Side-chain swaps in a minibinder against an Enterobacterales plasmid stabilization protein

The binder covers a surface of the Enterobacterales plasmid stabilization protein made up of several helices, a patch of strand residues and the adjoining loops. It is an 82-residue minibinder with four helices. Every structure and every effect on binding described here is computed, not measured.

Target sequence: MVASAVVFIYSDTAKMTMQTIAYFLRSHQIEPRPVLEKILDEFEEKTRVFSAGSPICAELLALGCAKYRECNTADGYRVLYSINDKEKVIYVHAVLSQRQNIANLLFNRILEWQR

Starting binder sequence: DEFKKLEKEAEKLQKEYMKELEKAEDEEEYKKVASKENVDKMLNLLKEFIEKYGITEENKESYAKLIEIVAFFLAAIIPFLN

Predicted complex (target, then binder):
Amino acid sequence: MVASAVVFIYSDTAKMTMQTIAYFLRSHQIEPRPVLEKILDEFEEKTRVFSAGSPICAELLALGCAKYRECNTADGYRVLYSINDKEKVIYVHAVLSQRQNIANLLFNRILEWQR
Amino acid sequence: DEFKKLEKEAEKLQKEYMKELEKAEDEEEYKKVASKENVDKMLNLLKEFIEKYGITEENKESYAKLIEIVAFFLAAIIPFLN
């Protein structure tokens, strides 16, 4: 049996995005804890197996930021993370629903500013 | 340097907004944090630096933390944006 010793670190922004998802779910009479636990369990299982298996976030790559990857979960969420291979650490930066177009909003605004 | 100074300013502002989000009890209070004024204040920090220094091959990585702070603040409030 081969197991990878990977440590997951959730940033303050990741926790904030999960709190916002939790509020949105409660406002629609959905218990948030099972939903968030399922998201994180799927994300951590996938990345523990193959941490570099998710694509690099294309919007941030266009800005020169190649360190962020996004893992898409079956229930329609995206987990933005980065990898420190030397320390076997995965940093989680944000949890987003697929309906949240933050990367497109930021990308369009930044390109507009450069013009 | 000047990028690190701006990063600290953006982090301070983000933490202030995070505290307000933690205190919010209803949708109207969340919308106050997601106001146009607060969003513009965060975006203008990045905008001012891009206007002054541009984004070049030499300085792309210097923007990484600032972009992270702004992007992830927006991610937290986007469901409440008008």
């Amino acid at each position: 049996m081969v197991a990878s010793a990977v440590v997951f670190i959730y940033s303050d922004t990741a926790k904030m995005t999960m709190q916002t998802i939790a509020y949105f779910l409660r406002s629609h009479q959905i218990e948030p804890r099972p939903v968030l636990e399922k998201i994180l369990d799927e994300f951590e299982e996938k990345t523990r197996v193959f941490s570099a298996g998710s694509p690099i976030c294309a919007e941030l790559l266009a800005l020169g930021c190649a360190k962020y990857r996004e893992c898409n979960t079956a229930d329609g969420y995206r987990v933005l993370y980065s990898i420190n291979d030397k320390e076997k650490v995965i940093y989680v930066h944000a949890v987003l629903s697929q309906r949240q177009n933050i990367a497109n909003l930021l990308f369009n605004r930044i390109l507009e500013w450069q013009r | 340097d000047e990028f690190k100074k701006l990063e600290k300013e953006a982090e301070k502002l983000q933490k202030e907004y995070m505290k307000e989000l933690e205190k919010a009890e209803d949708e109207e209070e969340y919308k106050k944090v997601a106001s146009k004024e607060n969003v513009d204040k965060m975006l203008n920090l990045l905008k001012e630096f891009i206007e002054k220094y541009g984004i070049t091959e030499e300085n792309k990585e210097s923007y990484a933390k600032l972009i992270e702070i702004v992007a992830f603040f927006l991610a937290a409030i986007i469901p409440f944006l008008n």

Each mutant carries one swap in the binder and is compared with the current lead, the best design up to that point. The starting binder is the first lead.

The first mutant, p.Ile67His, is inferior by the score. Binder Ile67, on helix 4, rests against target Leu63, and with histidine there the complex cannot be modelled with confidence. A polar ring is probably a poor partner for leucine.

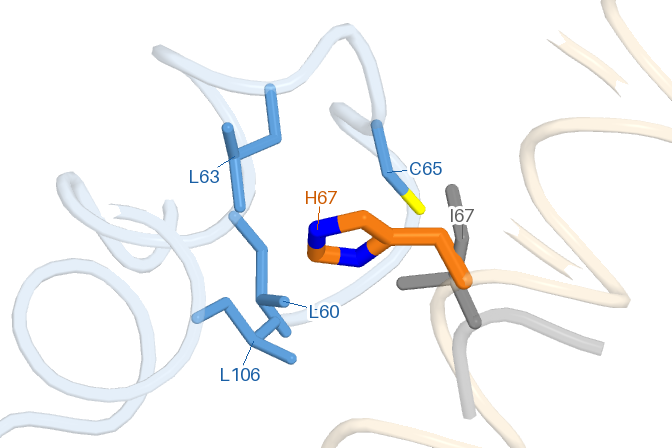
The p.Ile67His swap, with the old side chain in gray, the new one in orange, and target Leu60, Leu63, Cys65 and Leu106 in blue. The close-ups each come from a single predicted structure, whose polar contacts are dashed; the text goes by what most predictions agree on, which may be fewer bonds.

With p.Phe72Asn, predicted affinity falls. Binder Phe72, also on helix 4, sits among target Thr13, Tyr68, Leu80 and His93. The mutant has no reliable placement, plausibly because a small amide cannot fill the space the ring occupies.

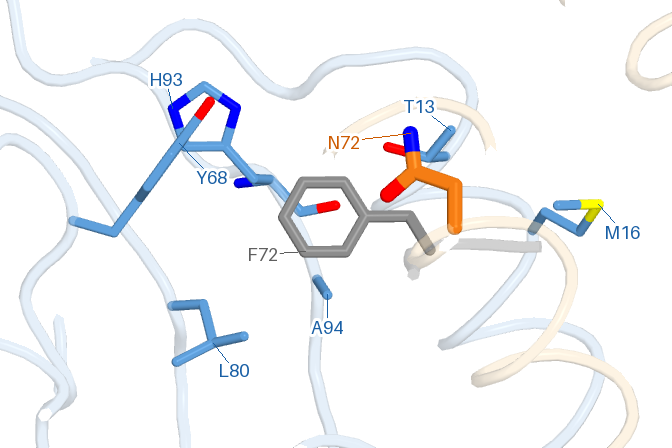
The p.Phe72Asn mutant laid onto the earlier pose, near target Tyr68, Leu80 and His93.

For p.Glu27Tyr, the score is about level. Glu27, on binder helix 2, has no consistent partner, whereas tyrosine lies against target Tyr23, Phe24 and Ser27. Binder Ile50 and Val70 also pick up target Ile110 and Leu106, respectively. The added contacts bring no clear predicted benefit, so Glu27 stays.

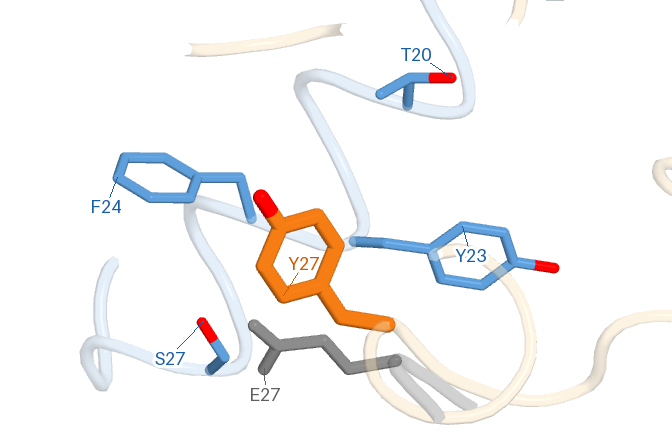
The p.Glu27Tyr swap beside target Tyr23, Phe24 and Ser27, with the old binder laid onto the new pose.

The p.Lys47Leu mutant scores as inferior to the current lead. Lys47, on binder helix 3, lies against target Trp113, and leucine leaves the binding mode uncertain. Lysine can offer an indole ring both a long hydrocarbon stem and a positive charge, and the shorter, neutral leucine may be unable to match this.

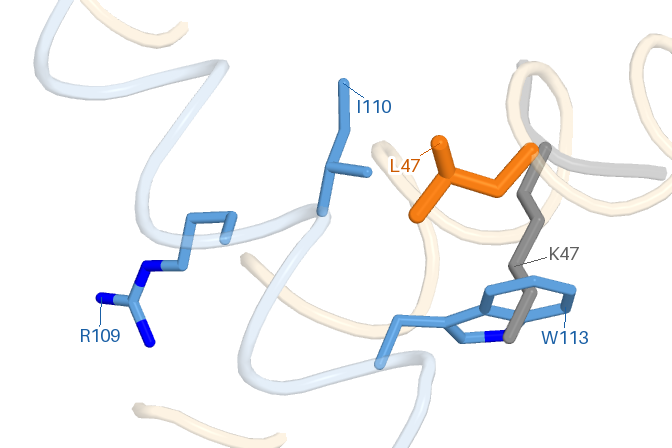
The p.Lys47Leu swap with target Arg109, Ile110 and Trp113.

Predicted affinity falls with p.Met18Glu. Binder Met18, on helix 1, meets target Met16, while the glutamate mutant yields no dependable complex. A charge against this nonpolar side chain is the likely problem.

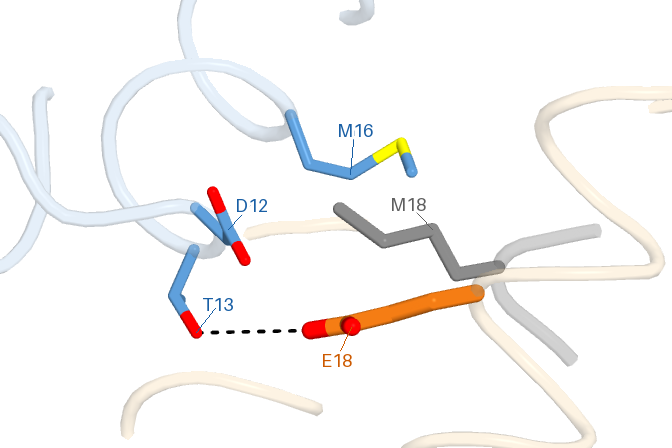
The p.Met18Glu swap with target Asp12, Thr13 and Met16.

The swap p.Phe72Trp is inferior by the score. Phenylalanine's fit among target Thr13, Tyr68, Leu80 and His93 gives way to an arrangement too uncertain to interpret. Since both asparagine and tryptophan lose ground, this site seems to select for size and shape as well as nonpolar character.

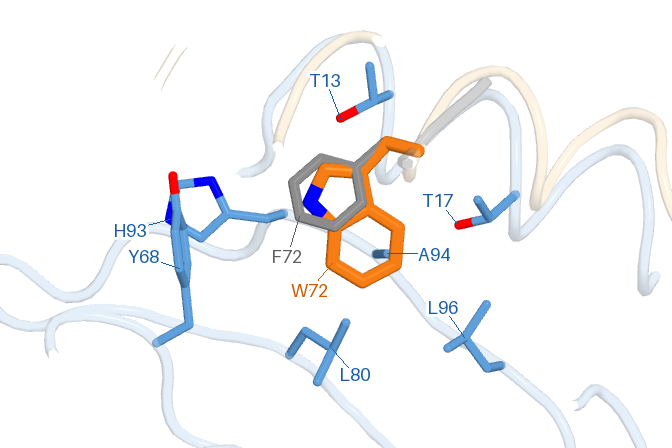
The p.Phe72Trp mutant laid onto the earlier pose, among target Thr13, Tyr68, Leu80 and His93.

With p.Ala76Gly, predicted affinity drops. Ala76, on binder helix 4, touches target Met16 and makes a backbone hydrogen bond to target Thr20. The glycine mutant cannot be placed reliably, perhaps because removing the methyl group both costs packing and loosens the helix.

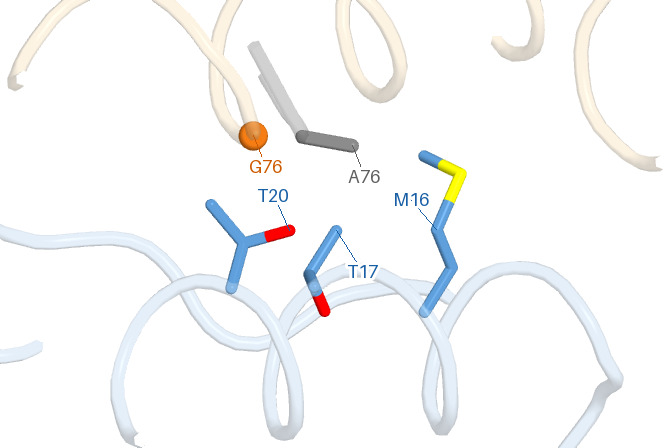
The p.Ala76Gly swap with target Met16, Thr17 and Thr20.

The p.Ala64Glu mutant is far superior by the score and becomes the current lead. Ala64, on binder helix 4, only grazes Cys65 in a target loop, whereas glutamate settles against it. Binder Glu27 also gains contact with target Tyr23, and binder Tyr63 forms a hydrogen bond to the backbone of target Leu63. Longer reach and a negative charge near target Lys67 may help seat the binder, though the contacts account only partly for so large a gain.

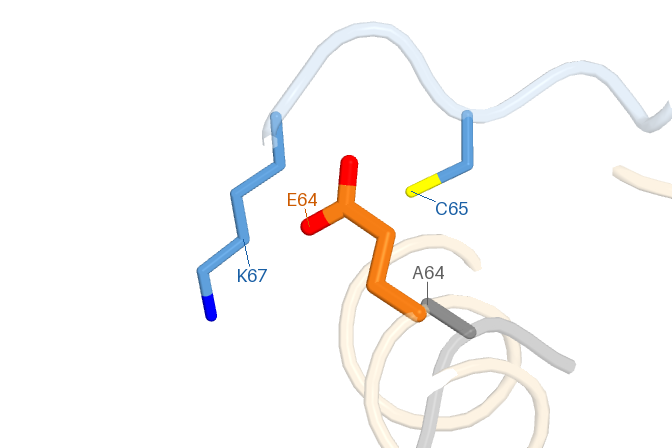
The p.Ala64Glu swap with target Cys65 and Lys67.

For p.Tyr30Leu, predicted affinity falls. In the current lead, Tyr30 on binder helix 2 hydrogen-bonds to target Gln19 and lies against target Thr20 and Tyr23. Leucine keeps only the Tyr23 contact, and binder Glu27 loses its hold on that same residue. A new salt bridge between binder Glu68 and target Lys67 does not make up the difference. Tyrosine's ring and hydroxyl probably both suit this partly polar helix face.

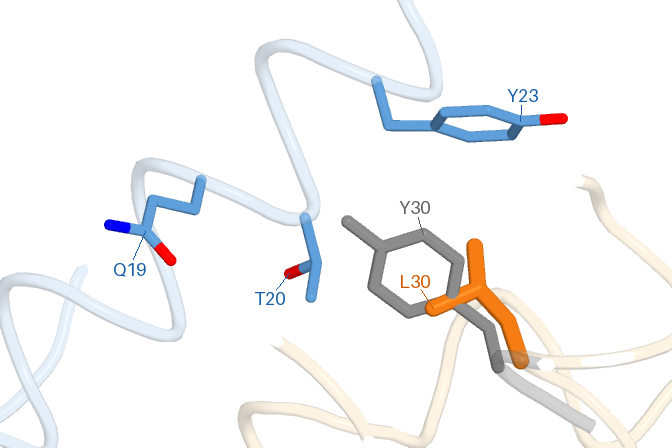
The p.Tyr30Leu swap with target Gln19, Thr20 and Tyr23.

By the score, p.Met18Asn is inferior. Binder Met18 now fits against target Thr13 and Met16, but asparagine hardly reaches either, and binder Ala76 loses contact with target Met16. Together with the glutamate result, this suggests that the position needs a long nonpolar side chain.

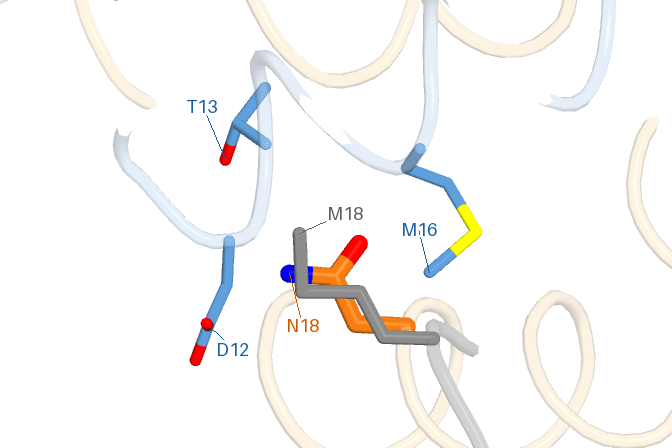
The p.Met18Asn swap with target Asp12, Thr13 and Met16.

Predicted affinity rises with p.Ala71Phe, which is carried forward. Ala71, on binder helix 4, only brushes target Leu60 and Ile102. Phenylalanine engages both, along with target Glu59, Leu63 and Leu80, and appears to fill a largely hydrophobic hollow. Elsewhere, binder Glu68 gains a salt bridge to target Lys67 and binder Leu74 meets target Ile102, while binder Glu64 gives up its packing against target Cys65.

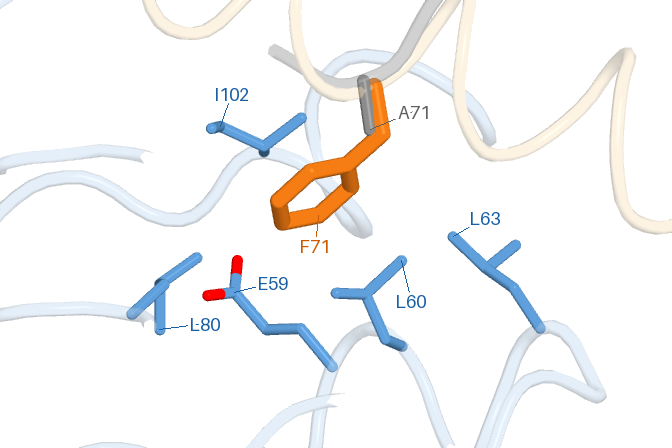
The p.Ala71Phe swap with target Glu59, Leu60, Leu63, Leu80 and Ile102.

The p.Phe71Met mutant is inferior by the score. Methionine keeps target Leu60 and Ile102 and adds Leu106, but loses Glu59, Leu63 and Leu80. Although binder Tyr63 now leans on target Leu63, a flexible chain seems to fill the hollow less well than a broad, rigid ring.

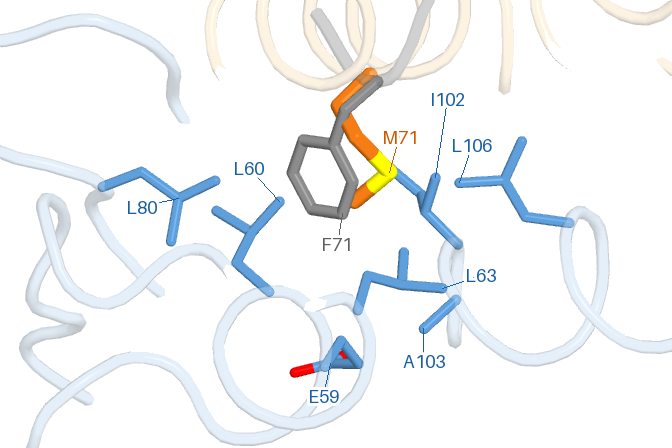
The p.Phe71Met swap with target Glu59, Leu60, Leu63, Leu80, Ile102 and Leu106.

With p.Asp26Ser, predicted affinity rises, and the swap joins the current lead. Asp26, in the loop between binder helices 1 and 2, has no lasting target contact, and serine only skims target Tyr23. Binder Leu21 gains a backbone hydrogen bond to target Gln19. Serine's own contact explains little, so the benefit may come from removing the charge or letting the loop adjust.

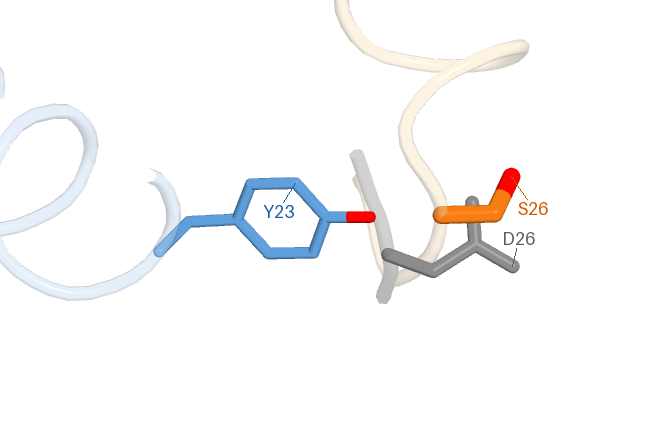
The p.Asp26Ser swap near target Tyr23.

The swap p.Glu64Gly lowers predicted affinity. By now binder Glu64 makes only glancing contact with target Gly64, and a glycine in its place has no stable partner. So small a change in contact hardly explains the result. Loss of the negative charge or a less stable helix 4 could be responsible.

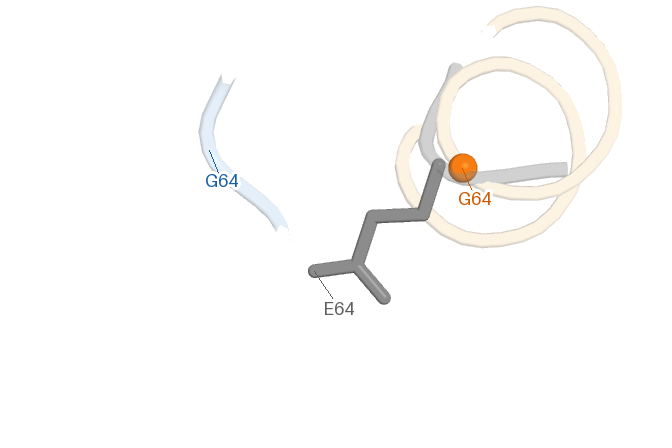
The p.Glu64Gly swap near target Gly64.

The p.Glu68Trp mutant is far inferior by the score. Glu68, on binder helix 4, forms a salt bridge with target Lys67, and it also hydrogen-bonds to target Tyr68 and rests against it. Tryptophan touches target Tyr68 and His93 but makes neither polar link. Binder Phe71, Phe72 and Ala76 also lose target Leu63, Tyr68 and Met16, respectively, suggesting that the bulky ring unseats the helix. Binder Glu64 takes over the salt bridge without rescuing the design.

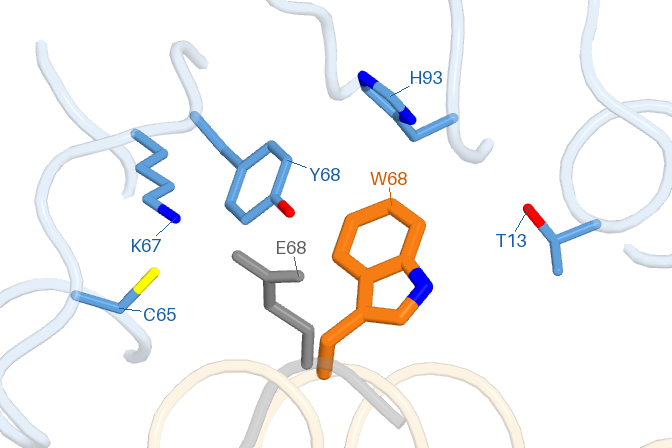
The p.Glu68Trp swap with target Lys67, Tyr68 and His93.

For p.Phe71Ala, predicted affinity falls sharply. The ring's contacts with target Glu59, Leu60, Leu63, Leu80 and Ile102 shrink to a faint touch on Leu60 and Ile102. Binder Glu64 regains target Cys65, but that apparently counts for little beside an empty hollow.

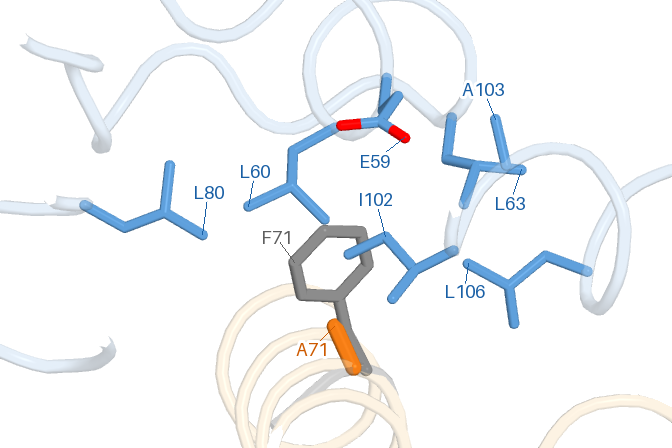
The p.Phe71Ala swap with target Glu59, Leu60, Leu63, Leu80 and Ile102.

Predicted affinity is essentially unchanged by p.Ser26Leu, so serine stays. Both side chains make only marginal contact with target Tyr23. That such different residues score alike suggests the earlier gain in this binder loop comes from losing aspartate.

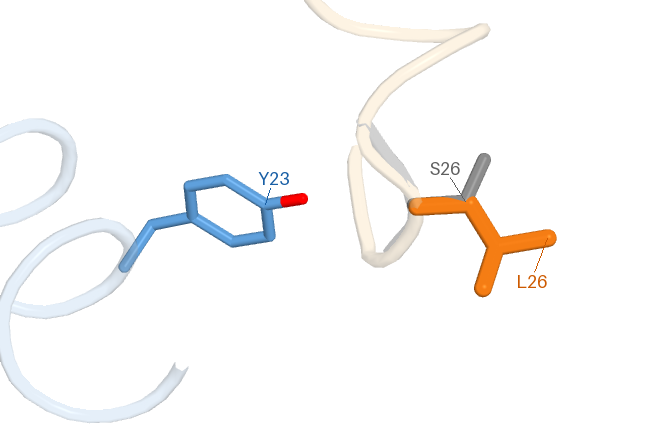
The p.Ser26Leu swap near target Tyr23.

By the score, p.Ala76Met is superior, and it is kept. Methionine preserves alanine's contact with target Met16 and its backbone hydrogen bond to target Thr20, and it extends to target Thr13, although binder Phe71 loses target Leu63. The progression from glycine through alanine to methionine suggests that this site rewards added nonpolar reach.

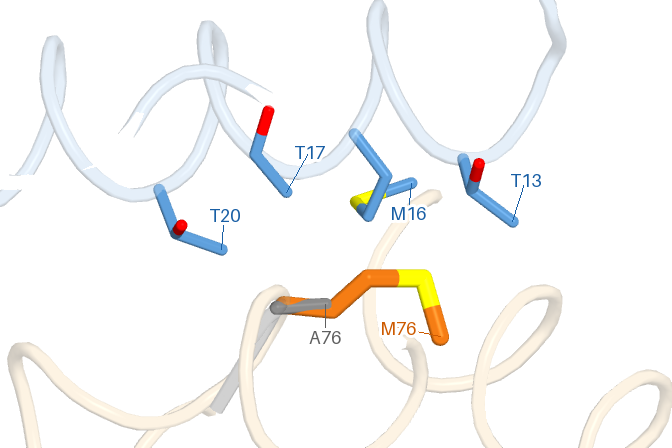
The p.Ala76Met swap with target Thr13, Met16, Thr17 and Thr20.

The best design overall is p.Asp26Ser + p.Ala64Glu + p.Ala71Phe + p.Ala76Met. It is far superior to the starting binder by the score, and its interface is predicted with confidence.

Final binder sequence: DEFKKLEKEAEKLQKEYMKELEKAESEEEYKKVASKENVDKMLNLLKEFIEKYGITEENKESYEKLIEIVFFFLAMIIPFLN

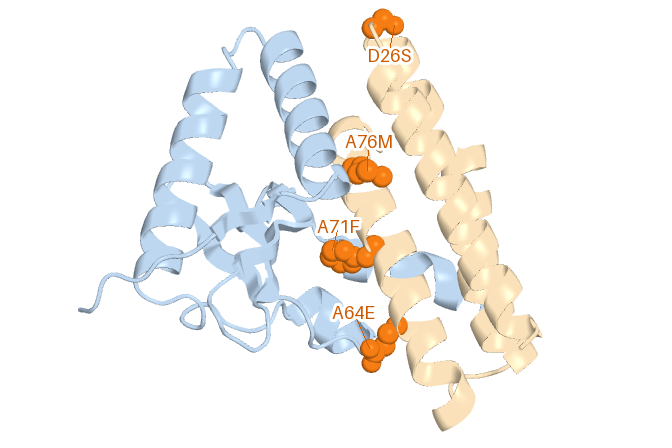
The whole final complex, with the target in pale blue, the binder in pale orange and the side chains that differ from the start as orange spheres.

The predictions favor an interface carried by binder helix 4. Of the residues tried, they prefer phenylalanine at 71 for the hollow around target Leu60, Leu80 and Ile102, phenylalanine at 72 against the target strands, isoleucine at 67 beside target Leu63, and methionine at 76 against target Thr13 and Met16. Next to this nonpolar core, they favor glutamates at binder positions 64 and 68, facing the target loop that holds Lys67 and Tyr68.

On the other binder helices, they favor Met18 against target Met16, Tyr30 across target Gln19, Thr20 and Tyr23, and Lys47 against target Trp113. Binder position 26 accepts serine or leucine about equally, and tyrosine at 27 offers no clear advantage. In the binder, the predictions argue against aspartate at 26, polar replacements at 18, 67 or 72, glycine at 64 or 76, leucine at 30 or 47, alanine or methionine at 71, and tryptophan at 72 or especially at 68.